# Editing an antibody Fv against a Desulforamulus transcriptional regulator

The target is a transcriptional regulator from Desulforamulus: MDEKEQLYVNLMMDHLPEDCEVIALKKQGYLTENMQFTQKAHQYVEDFLASKKEAVFLAIIELGPEARKSSIMKYAGIKQMGVLADVVNRLVVEGKVKKENGKFYILA

The starting Fv, with heavy (HC) and light (LC) chains each numbered sequentially: VH: QVQLVQSGAEVKKPGSSVKVSCKVSGGSLYFNAINWVRQAPGQGLEWMGRISLMLGLINYAQKFQGRVTITADESTSTAYMELSSLRSEDTAVYYCARIFGFDALDIWGQGTMVTVSS VL: DIQMTQSPSSLSASVGDRVTITCQASQDISDDLNWYQHKPGKAPNLLISDATDLQTGVPSRFSGSGSGTHFTFTISSLQPEDIATYYCQHGDDNGTVTFGQGTKLEIK

The predicted pose of the binder on its target:
């Protein structure tokens, strides 16, 4: 289990965290008592996505636009589809990648 | 787990507006893009639009452009869909749903029945 | 815009039967297609993402296959609780979501 990726997923709350997981996030400074994400949580999310951007970008270059999403994930060392999607969406907003008809293209 | 809880059923007259709310609980509205989908009686699922605070994007289906407004209030973790100039054919169940992964809608609200009648 | 055409529009089958529903995209969409079950009075339920990925908690009798323009959804052994309308769905990087017209499944 990749602990950094799992923490990212827990912050997104993609799966219902147990009460102990919510308590742990509060103790670690990621959540307030009002269930609001702290600046620490936002910074972790941004740093984690930044750390995966280059690997995903290189995966798209190497594997080409016909590559399956699972192949891109394996090349980039990403275990969860939601993480791949968030990284790609960031690259799309930045104008580096285009997703069209389920395919990923590098933009110059 | 993320849950989406919608506002209650509404009965509206033609020409008026409706604003349906979708509260995100167990997660952050910032990280959870909210989509709006409706189903009129006897019809299929019809996408209306979405909002993603993380990406800074709001998109509307062309059919609803000019009549639909999607907004969000982070302080209450609530997204809103407002449909104006209501007609009888706007009678439908309105759903909010979140994107998981690229474009899958994995968590849905319970639905809000909007009835438009004179 | 991408058009999604489901076939058949409706079908009847007996408990225990193998059921197959198809979805055809107007353009190559790689593996970027999702399947939903929708029962009256309930919200739609995501069964399969990215053509083949079975969602957590979905029974193993449900499966999906295909890539490009032709996709297949299969129920290996139909159960009484599987009565529903089934939808395929695709979305692009501009945020547009398109559903197929639906397939109404009934039990004889």
């Amino acid at each position: 289990m990749d602990e950094k990726e799992q923490l990212y997923v827990n912050l997104m709350m993609d799966h219902l965290p147990e009460d102990c997981e919510v308590i742990a996030l509060k103790k670690q400074g990621y959540l307030t008592e009002n269930m609001q994400f702290t600046q620490k949580a936002h910074q972790y999310v941004e740093d984690f996505l930044a750390s995966k951007k280059e690997a995903v970008f290189l995966a798209i270059i190497e594997l080409g636009p016909e590559a399956r999403k699972s192949s891109i994930m394996k090349y980039a060392g990403i275990k969860q589809m939601g993480v791949l999607a968030d990284v790609v969406n960031r690259l799309v907003v930045e104008g580096k990648v285009k997703k069209e008809n389920g395919k990923f293209y590098i933009l110059a | 787990q993320v849950q989406l809880v919608q506002s209650g059923a509404e009965v509206k007259k033609p020409g008026s507006s409706v604003k349906v709310s979708c509260k995100v609980s167990g997660g952050s509205l910032y990280f959870n893009a909210i989509n709006w989908v409706r189903q009129a009686p006897g019809q299929g699922l019809e996408w209306m639009g979405r909002i993603s605070l993380m990406l800074g994007l709001i998109n509307y289906a062309q059919k609803f452009q000019g009549r639909v407004t999607i907004t969000a209030d982070e302080s209450t973790s609530t997204a809103y869909m407002e449909l104006s100039s209501l007609r009888s054919e706007d009678t439908a169940v309105y759903y909010c749903a979140r994107i998981f992964g690229f474009d899958a809608l994995d968590i849905w609200g319970q639905g809000t029945m909007v009835t438009v009648s004179s | 815009d991408i058009q999604m055409t489901q076939s058949p529009s409706s079908l009847s089958a007996s408990v225990g039967d193998r059921v197959t529903i198809t979805c055809q995209a107007s353009q190559d969409i790689s593996d970027d297609l999702n399947w939903y079950q929708h029962k009256p009075g309930k919200a739609p339920n995501l069964l399969i993402s990215d053509a083949t990925d079975l969602q957590t908690g979905v029974p193993s009798r449900f499966s999906g296959s295909g890539s490009g323009t032709h996709f297949t959804f299969t129920i290996s052994s139909l159960q009484p609780e599987d009565i529903a309308t089934y939808y395929c769905q695709h979305g692009d990087d501009n945020g547009t979501v398109t559903f197929g017209q639906g397939t109404k499944l009934e039990i004889k």

Every structure and binding outcome here is a computed prediction, not a measurement.

## HC F102L and LC D32W

The predicted result of HC F102L with LC D32W is a large loss of binding. In the starting design, HC F102 in CDR-H3 nestles among target K69, M81, L84, A85, V88, K99 and F104, while LC D32 in CDR-L1 forms salt bridges with target K69 and K99. The mutant cannot be placed reliably on the target, so neither edit can be singled out. The starting design remains the current lead.

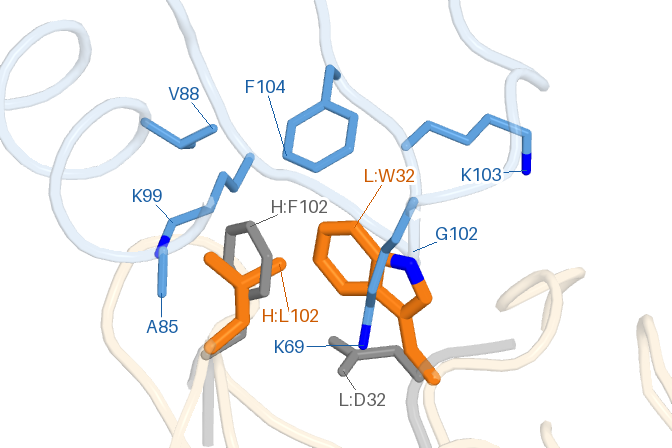
HC F102L and LC D32W near target K69, V88, K99 and F104, with old side chains gray, new ones orange and target residues blue. Only one of the repeated predictions is pictured each time, with dashes for its possible hydrogen bonds; the text counts only contacts that most of the models share.

## LC D28E

LC D28E yields a binder predicted to match the current lead. The CDR-L1 aspartate pairs with target K103 but lies near the like-charged E66. Glutamate trades both interactions for packing against target N101 and K103, so the lost attraction and relieved repulsion may cancel. The edit is not kept.

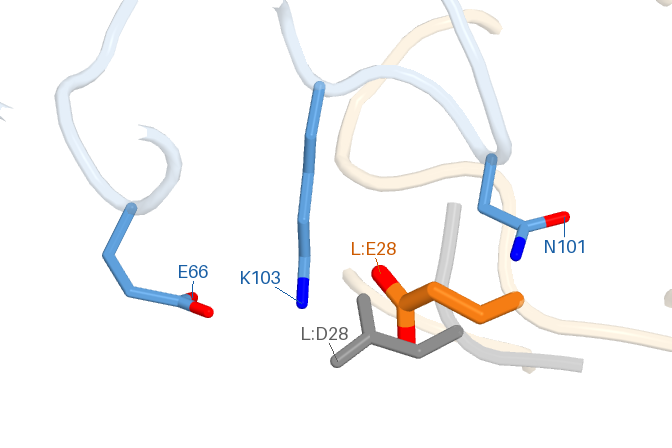
LC D28E beside target E66, N101 and K103.

## HC Y30R and LC D31L

The modeled complex suggests that HC Y30R with LC D31L loosens binding. HC position 30, in CDR-H1, only grazes the target with either side chain. In CDR-L1, leucine gives up the aspartate's salt bridges to target R68 and K69, and LC D32 loses its bridge to target K99. The cost cannot be assigned to either edit alone, and both are dropped.

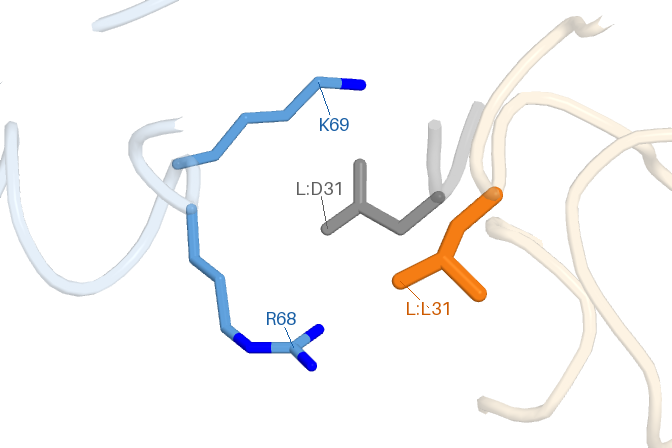
LC D31L beside target R68 and K69.

## LC G91N

For LC G91N, we expect weaker binding than the current lead's. The CDR-L3 glycine only brushes target K99, and asparagine makes no lasting contact. Contacts do not explain the loss, though the loop may need glycine's small size or backbone freedom. Glycine stays.

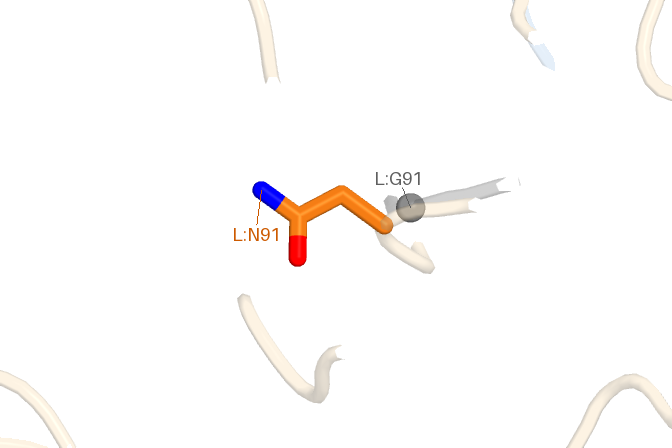
LC G91N, with no target residue near enough to draw.

## HC F100Y and LC S30N

In silico, HC F100Y with LC S30N should raise affinity. In CDR-H3, tyrosine rests against target M81, whereas phenylalanine has no stable partner. In CDR-L1, serine touches only target G102, while asparagine also reaches E66 and K103 and hydrogen-bonds to the backbone of A67 and G102. Nearby, LC D93 gains a salt bridge to target K99, and LC D31 exchanges its bridge to target R68 for a hydrogen bond to the K69 backbone.

Asparagine's amide plausibly suits the exposed backbone of these target loops, but either edit could supply the gain. This mutant becomes the current lead.

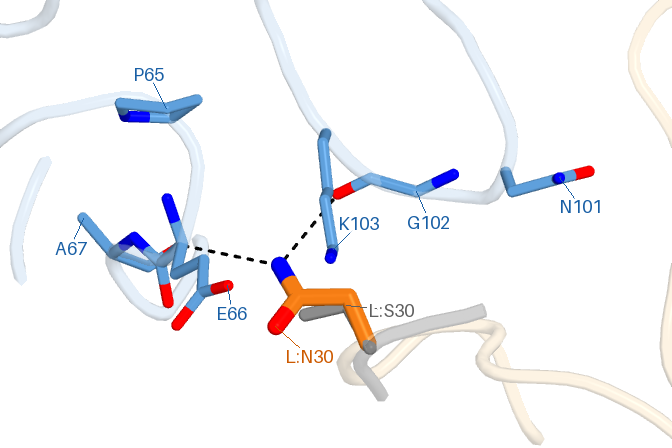
LC S30N among target E66, A67, G102 and K103.

## HC F102Y

The computed verdict on HC F102Y is a large loss of binding. Tyrosine touches the same target residues as phenylalanine, but HC R98 and LC D31 lose hydrogen bonds to the target backbone. The largely nonpolar pocket may accommodate the added hydroxyl poorly, disturbing neighboring contacts. Phenylalanine stays.

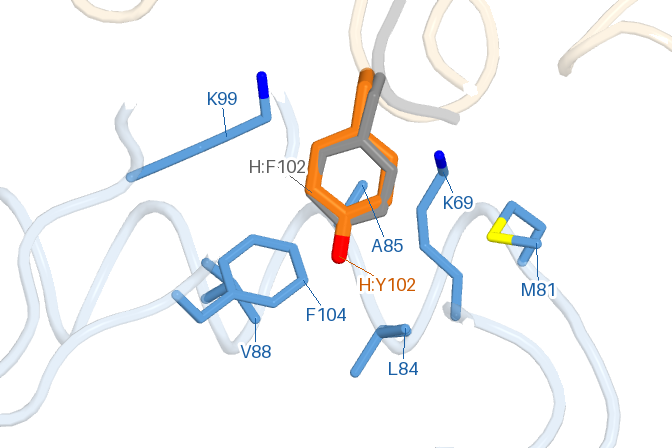
HC F102Y among target K69, M81, L84, A85, V88, K99 and F104.

## HC F31A

Applied to the current lead, HC F31A yields a binder predicted to be tighter. Alanine keeps this CDR-H1 position's contacts with target M12 and F37. New packing appears between HC Y30 and target F37, HC M54 and target D86, and HC Y100 and target G82, although LC N30 and LC D31 lose hydrogen bonds to the backbone of target A67 and K69. Removing the bulky ring may let the heavy-chain loops settle closer. The edit joins the current lead.

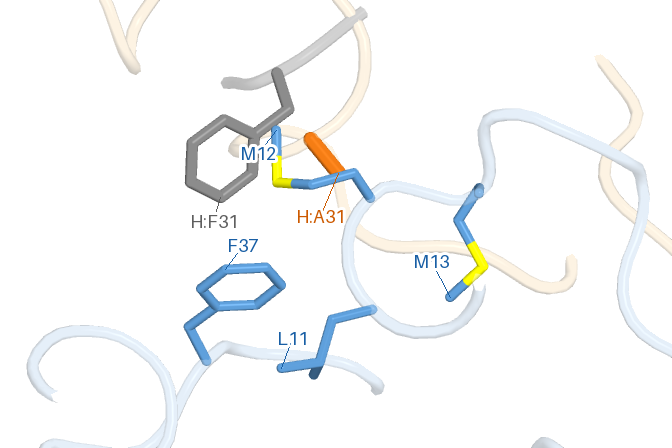
HC F31A beside target L11, M12, M13 and F37.

## LC Q27Y

Modeling suggests that LC Q27Y leaves binding about the same. In CDR-L1, glutamine's hydrogen bond to target N101 gives way to tyrosine packing on the same residue. Polar contacts gained elsewhere bring no clear benefit, and the edit is set aside.

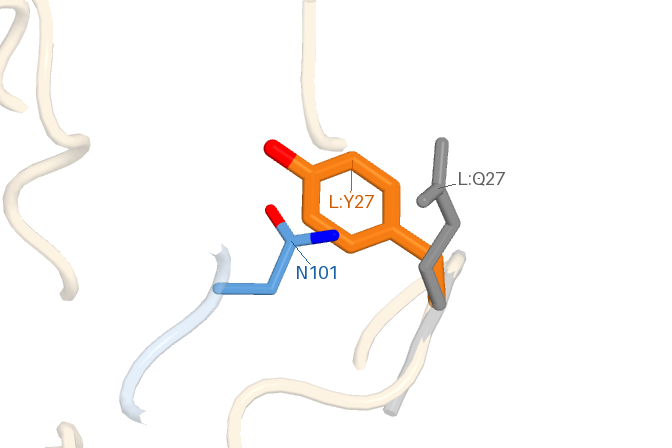
LC Q27Y beside target N101.

## LC D93E

We expect LC D93E to bind on par with the current lead. The longer CDR-L3 side chain still touches target K99 and now reaches E100, where charge repulsion may offset the added packing. Aspartate is retained.

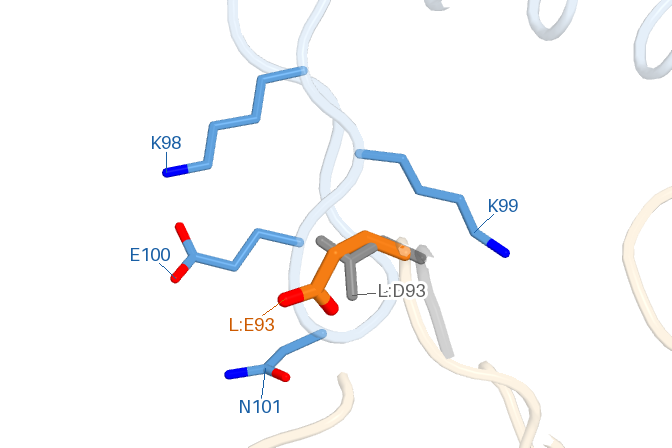
LC D93E near target K98, K99, E100 and N101.

## HC Y30H and LC D32F

In silico, HC Y30H with LC D32F should lower affinity. Histidine loses the tyrosine's packing against target F37 and H42. Phenylalanine lies against target K69, G102 and F104 but cannot replace the aspartate's salt bridges to K69 and K99. The Fv also shifts on the target. Either loss could matter, and neither edit is kept.

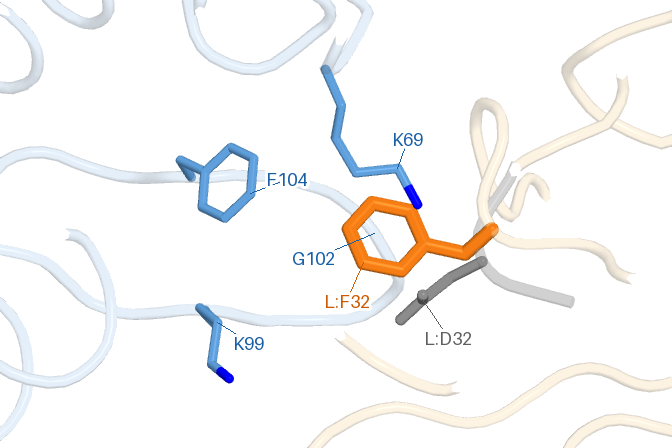
LC D32F among target K69, K99, G102 and F104.

## HC Y100G

The prediction for HC Y100G is a loss of binding. The tyrosine lies against target D14, M81 and G82, and glycine holds none of these contacts. Since this edit stands alone, it suggests that the side chain contributes, though it does not show that tyrosine outperforms the original phenylalanine. Tyrosine stays.

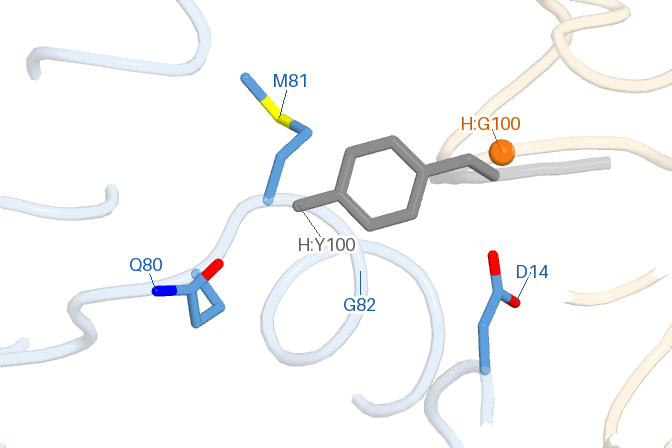
HC Y100G near target D14, Q80, M81 and G82.

## LC D50E

LC D50E yields a binder modeled as roughly equivalent to the current lead. Either acid at this CDR-L2 position pairs with target K69. Glutamate adds packing against that lysine, while LC D32 loses its bridge to target K99, possibly an even trade. The edit is not carried forward.

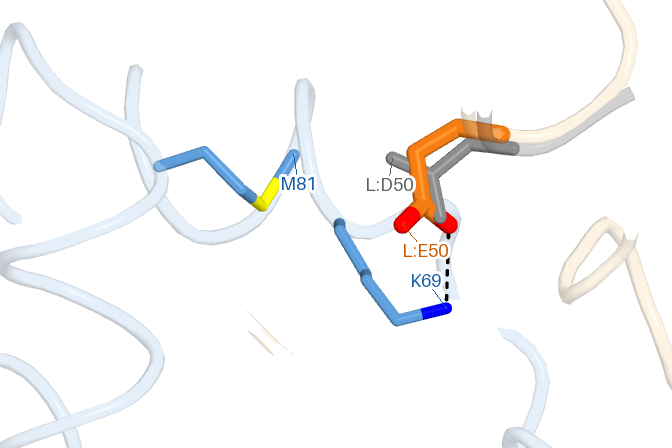
LC D50E beside target K69 and M81.

## HC Y100G and LC N30S

The modeled complex suggests that HC Y100G with LC N30S loosens binding. Glycine again gives up target D14, M81 and G82, while serine loses the hydrogen bond to target G102 and the packing on K103. Because HC Y100G is unfavorable by itself, the asparagine's separate value remains unresolved. The current lead stands.

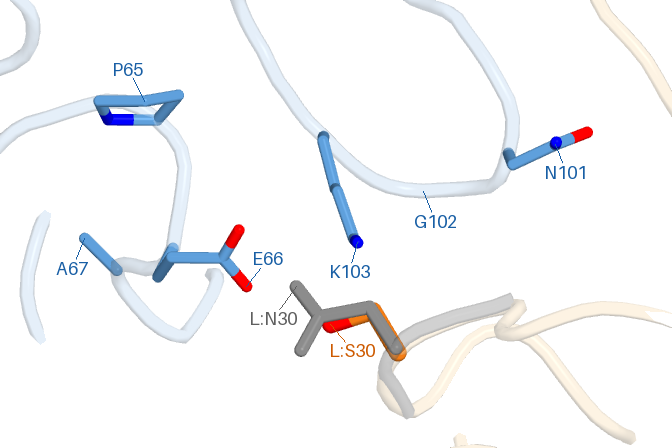
LC N30S among target E66, A67, G102 and K103.

## LC D31T

For LC D31T, we expect binding comparable to the current lead's. Threonine gives up the salt bridges to target R68 and K69 and only skims R68. Those bridges appear dispensable, perhaps because other light-chain aspartates engage the same residues. The edit is not adopted.

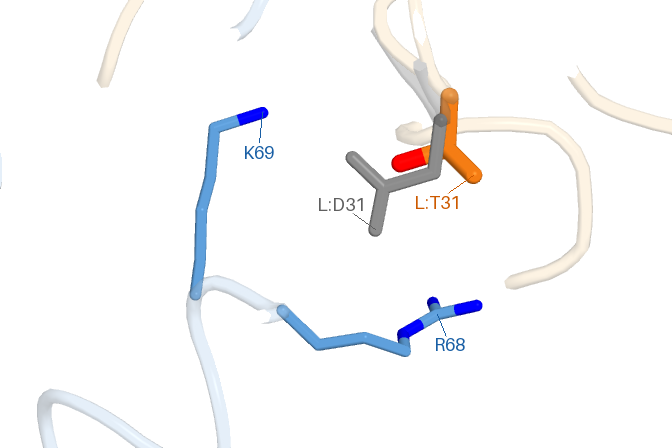
LC D31T beside target R68 and K69.

## HC L55K and HC G101Y

In silico, HC L55K with HC G101Y should reduce affinity. In CDR-H2, lysine touches target N89 just as leucine does. In CDR-H3, glycine lightly contacts target M81, G82 and A85. Its replacement packs against M81, while HC Y100 loses its hold on target M81 and G82. The new ring may crowd its neighbor away from the helix, but the lysine's effect cannot be separated out. Both edits are dropped.

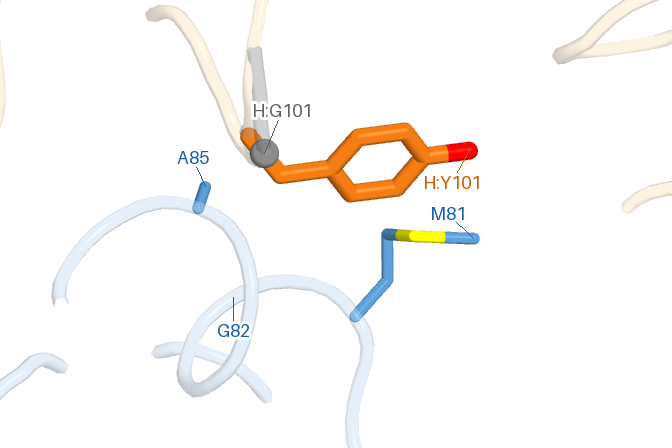
HC G101Y near target M81, G82 and A85.

## HC F102V and LC D50W

The predicted outcome of HC F102V with LC D50W is a large loss of binding. Of the phenylalanine's pocket, valine reaches only target M81. Tryptophan rests on target K69 and M81 but forfeits the aspartate's salt bridge to K69. An underfilled pocket and a lost charge pair may both contribute, and the current lead is unchanged.

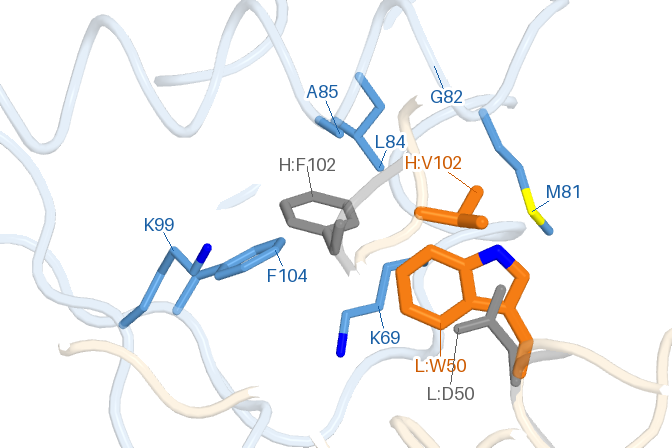
HC F102V and LC D50W near target K69, M81, L84, A85 and F104.

## HC F102V

HC F102V alone yields a binder predicted to be far looser. Valine makes no persistent target contact, and HC Y100 loses its packing on target M81 and G82. This edit is thus sufficient for a large loss without LC D50W, probably because a short, branched side chain cannot reach into the pocket. It is not kept.

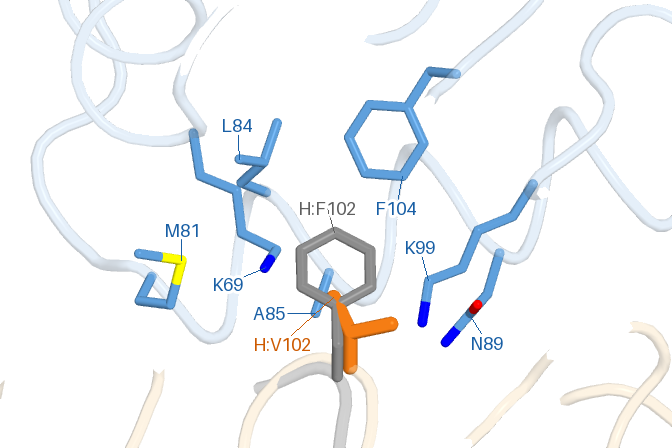
HC F102V near target K69, M81, L84, A85, K99 and F104.

## HC F31A, HC F100Y and LC S30N together

The best design carries these three edits and is predicted, with a confidently modeled interface, to bind far better than the starting Fv.

Its sequence is: VH: QVQLVQSGAEVKKPGSSVKVSCKVSGGSLYANAINWVRQAPGQGLEWMGRISLMLGLINYAQKFQGRVTITADESTSTAYMELSSLRSEDTAVYYCARIYGFDALDIWGQGTMVTVSS VL: DIQMTQSPSSLSASVGDRVTITCQASQDINDDLNWYQHKPGKAPNLLISDATDLQTGVPSRFSGSGSGTHFTFTISSLQPEDIATYYCQHGDDNGTVTFGQGTKLEIK

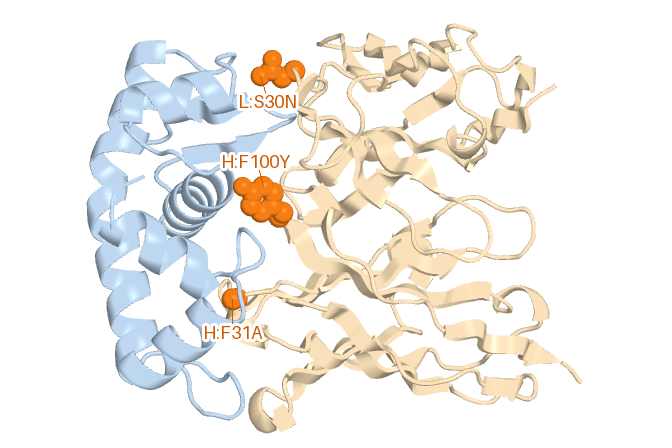
The whole complex, with the target pale blue, the binder pale orange and the side chains of HC A31, HC Y100 and LC N30 as orange spheres.

## What this target wants from a binder

Above all, the predictions favor phenylalanine at HC 102, in the pocket lined by target M81, L84, A85, V88 and F104 and flanked by K69 and K99. Tyrosine and valine each fare far worse there, as does leucine in a paired edit. Beside the pocket, the models favor tyrosine at HC 100 against target M81 and G82, and more tentatively glycine at HC 101. Near target M12 and F37, they prefer a small alanine at HC 31, with HC Y30 supplying aromatic packing.

On the light chain, the favored surface is polar and acidic. LC N30 hydrogen-bonds to the target backbone at G102, while LC D32, D50 and D53 complement the basic patch formed by target R68, K69 and K99. The single edits tried at LC 27, 28, 31, 50 and 93 make little predicted difference, so not every polar contact is essential.

The predictions argue against replacing HC F102, removing the HC Y100 side chain, or putting asparagine in place of LC G91. Aromatic replacements for LC D32 also look unpromising, though that evidence comes only from paired edits.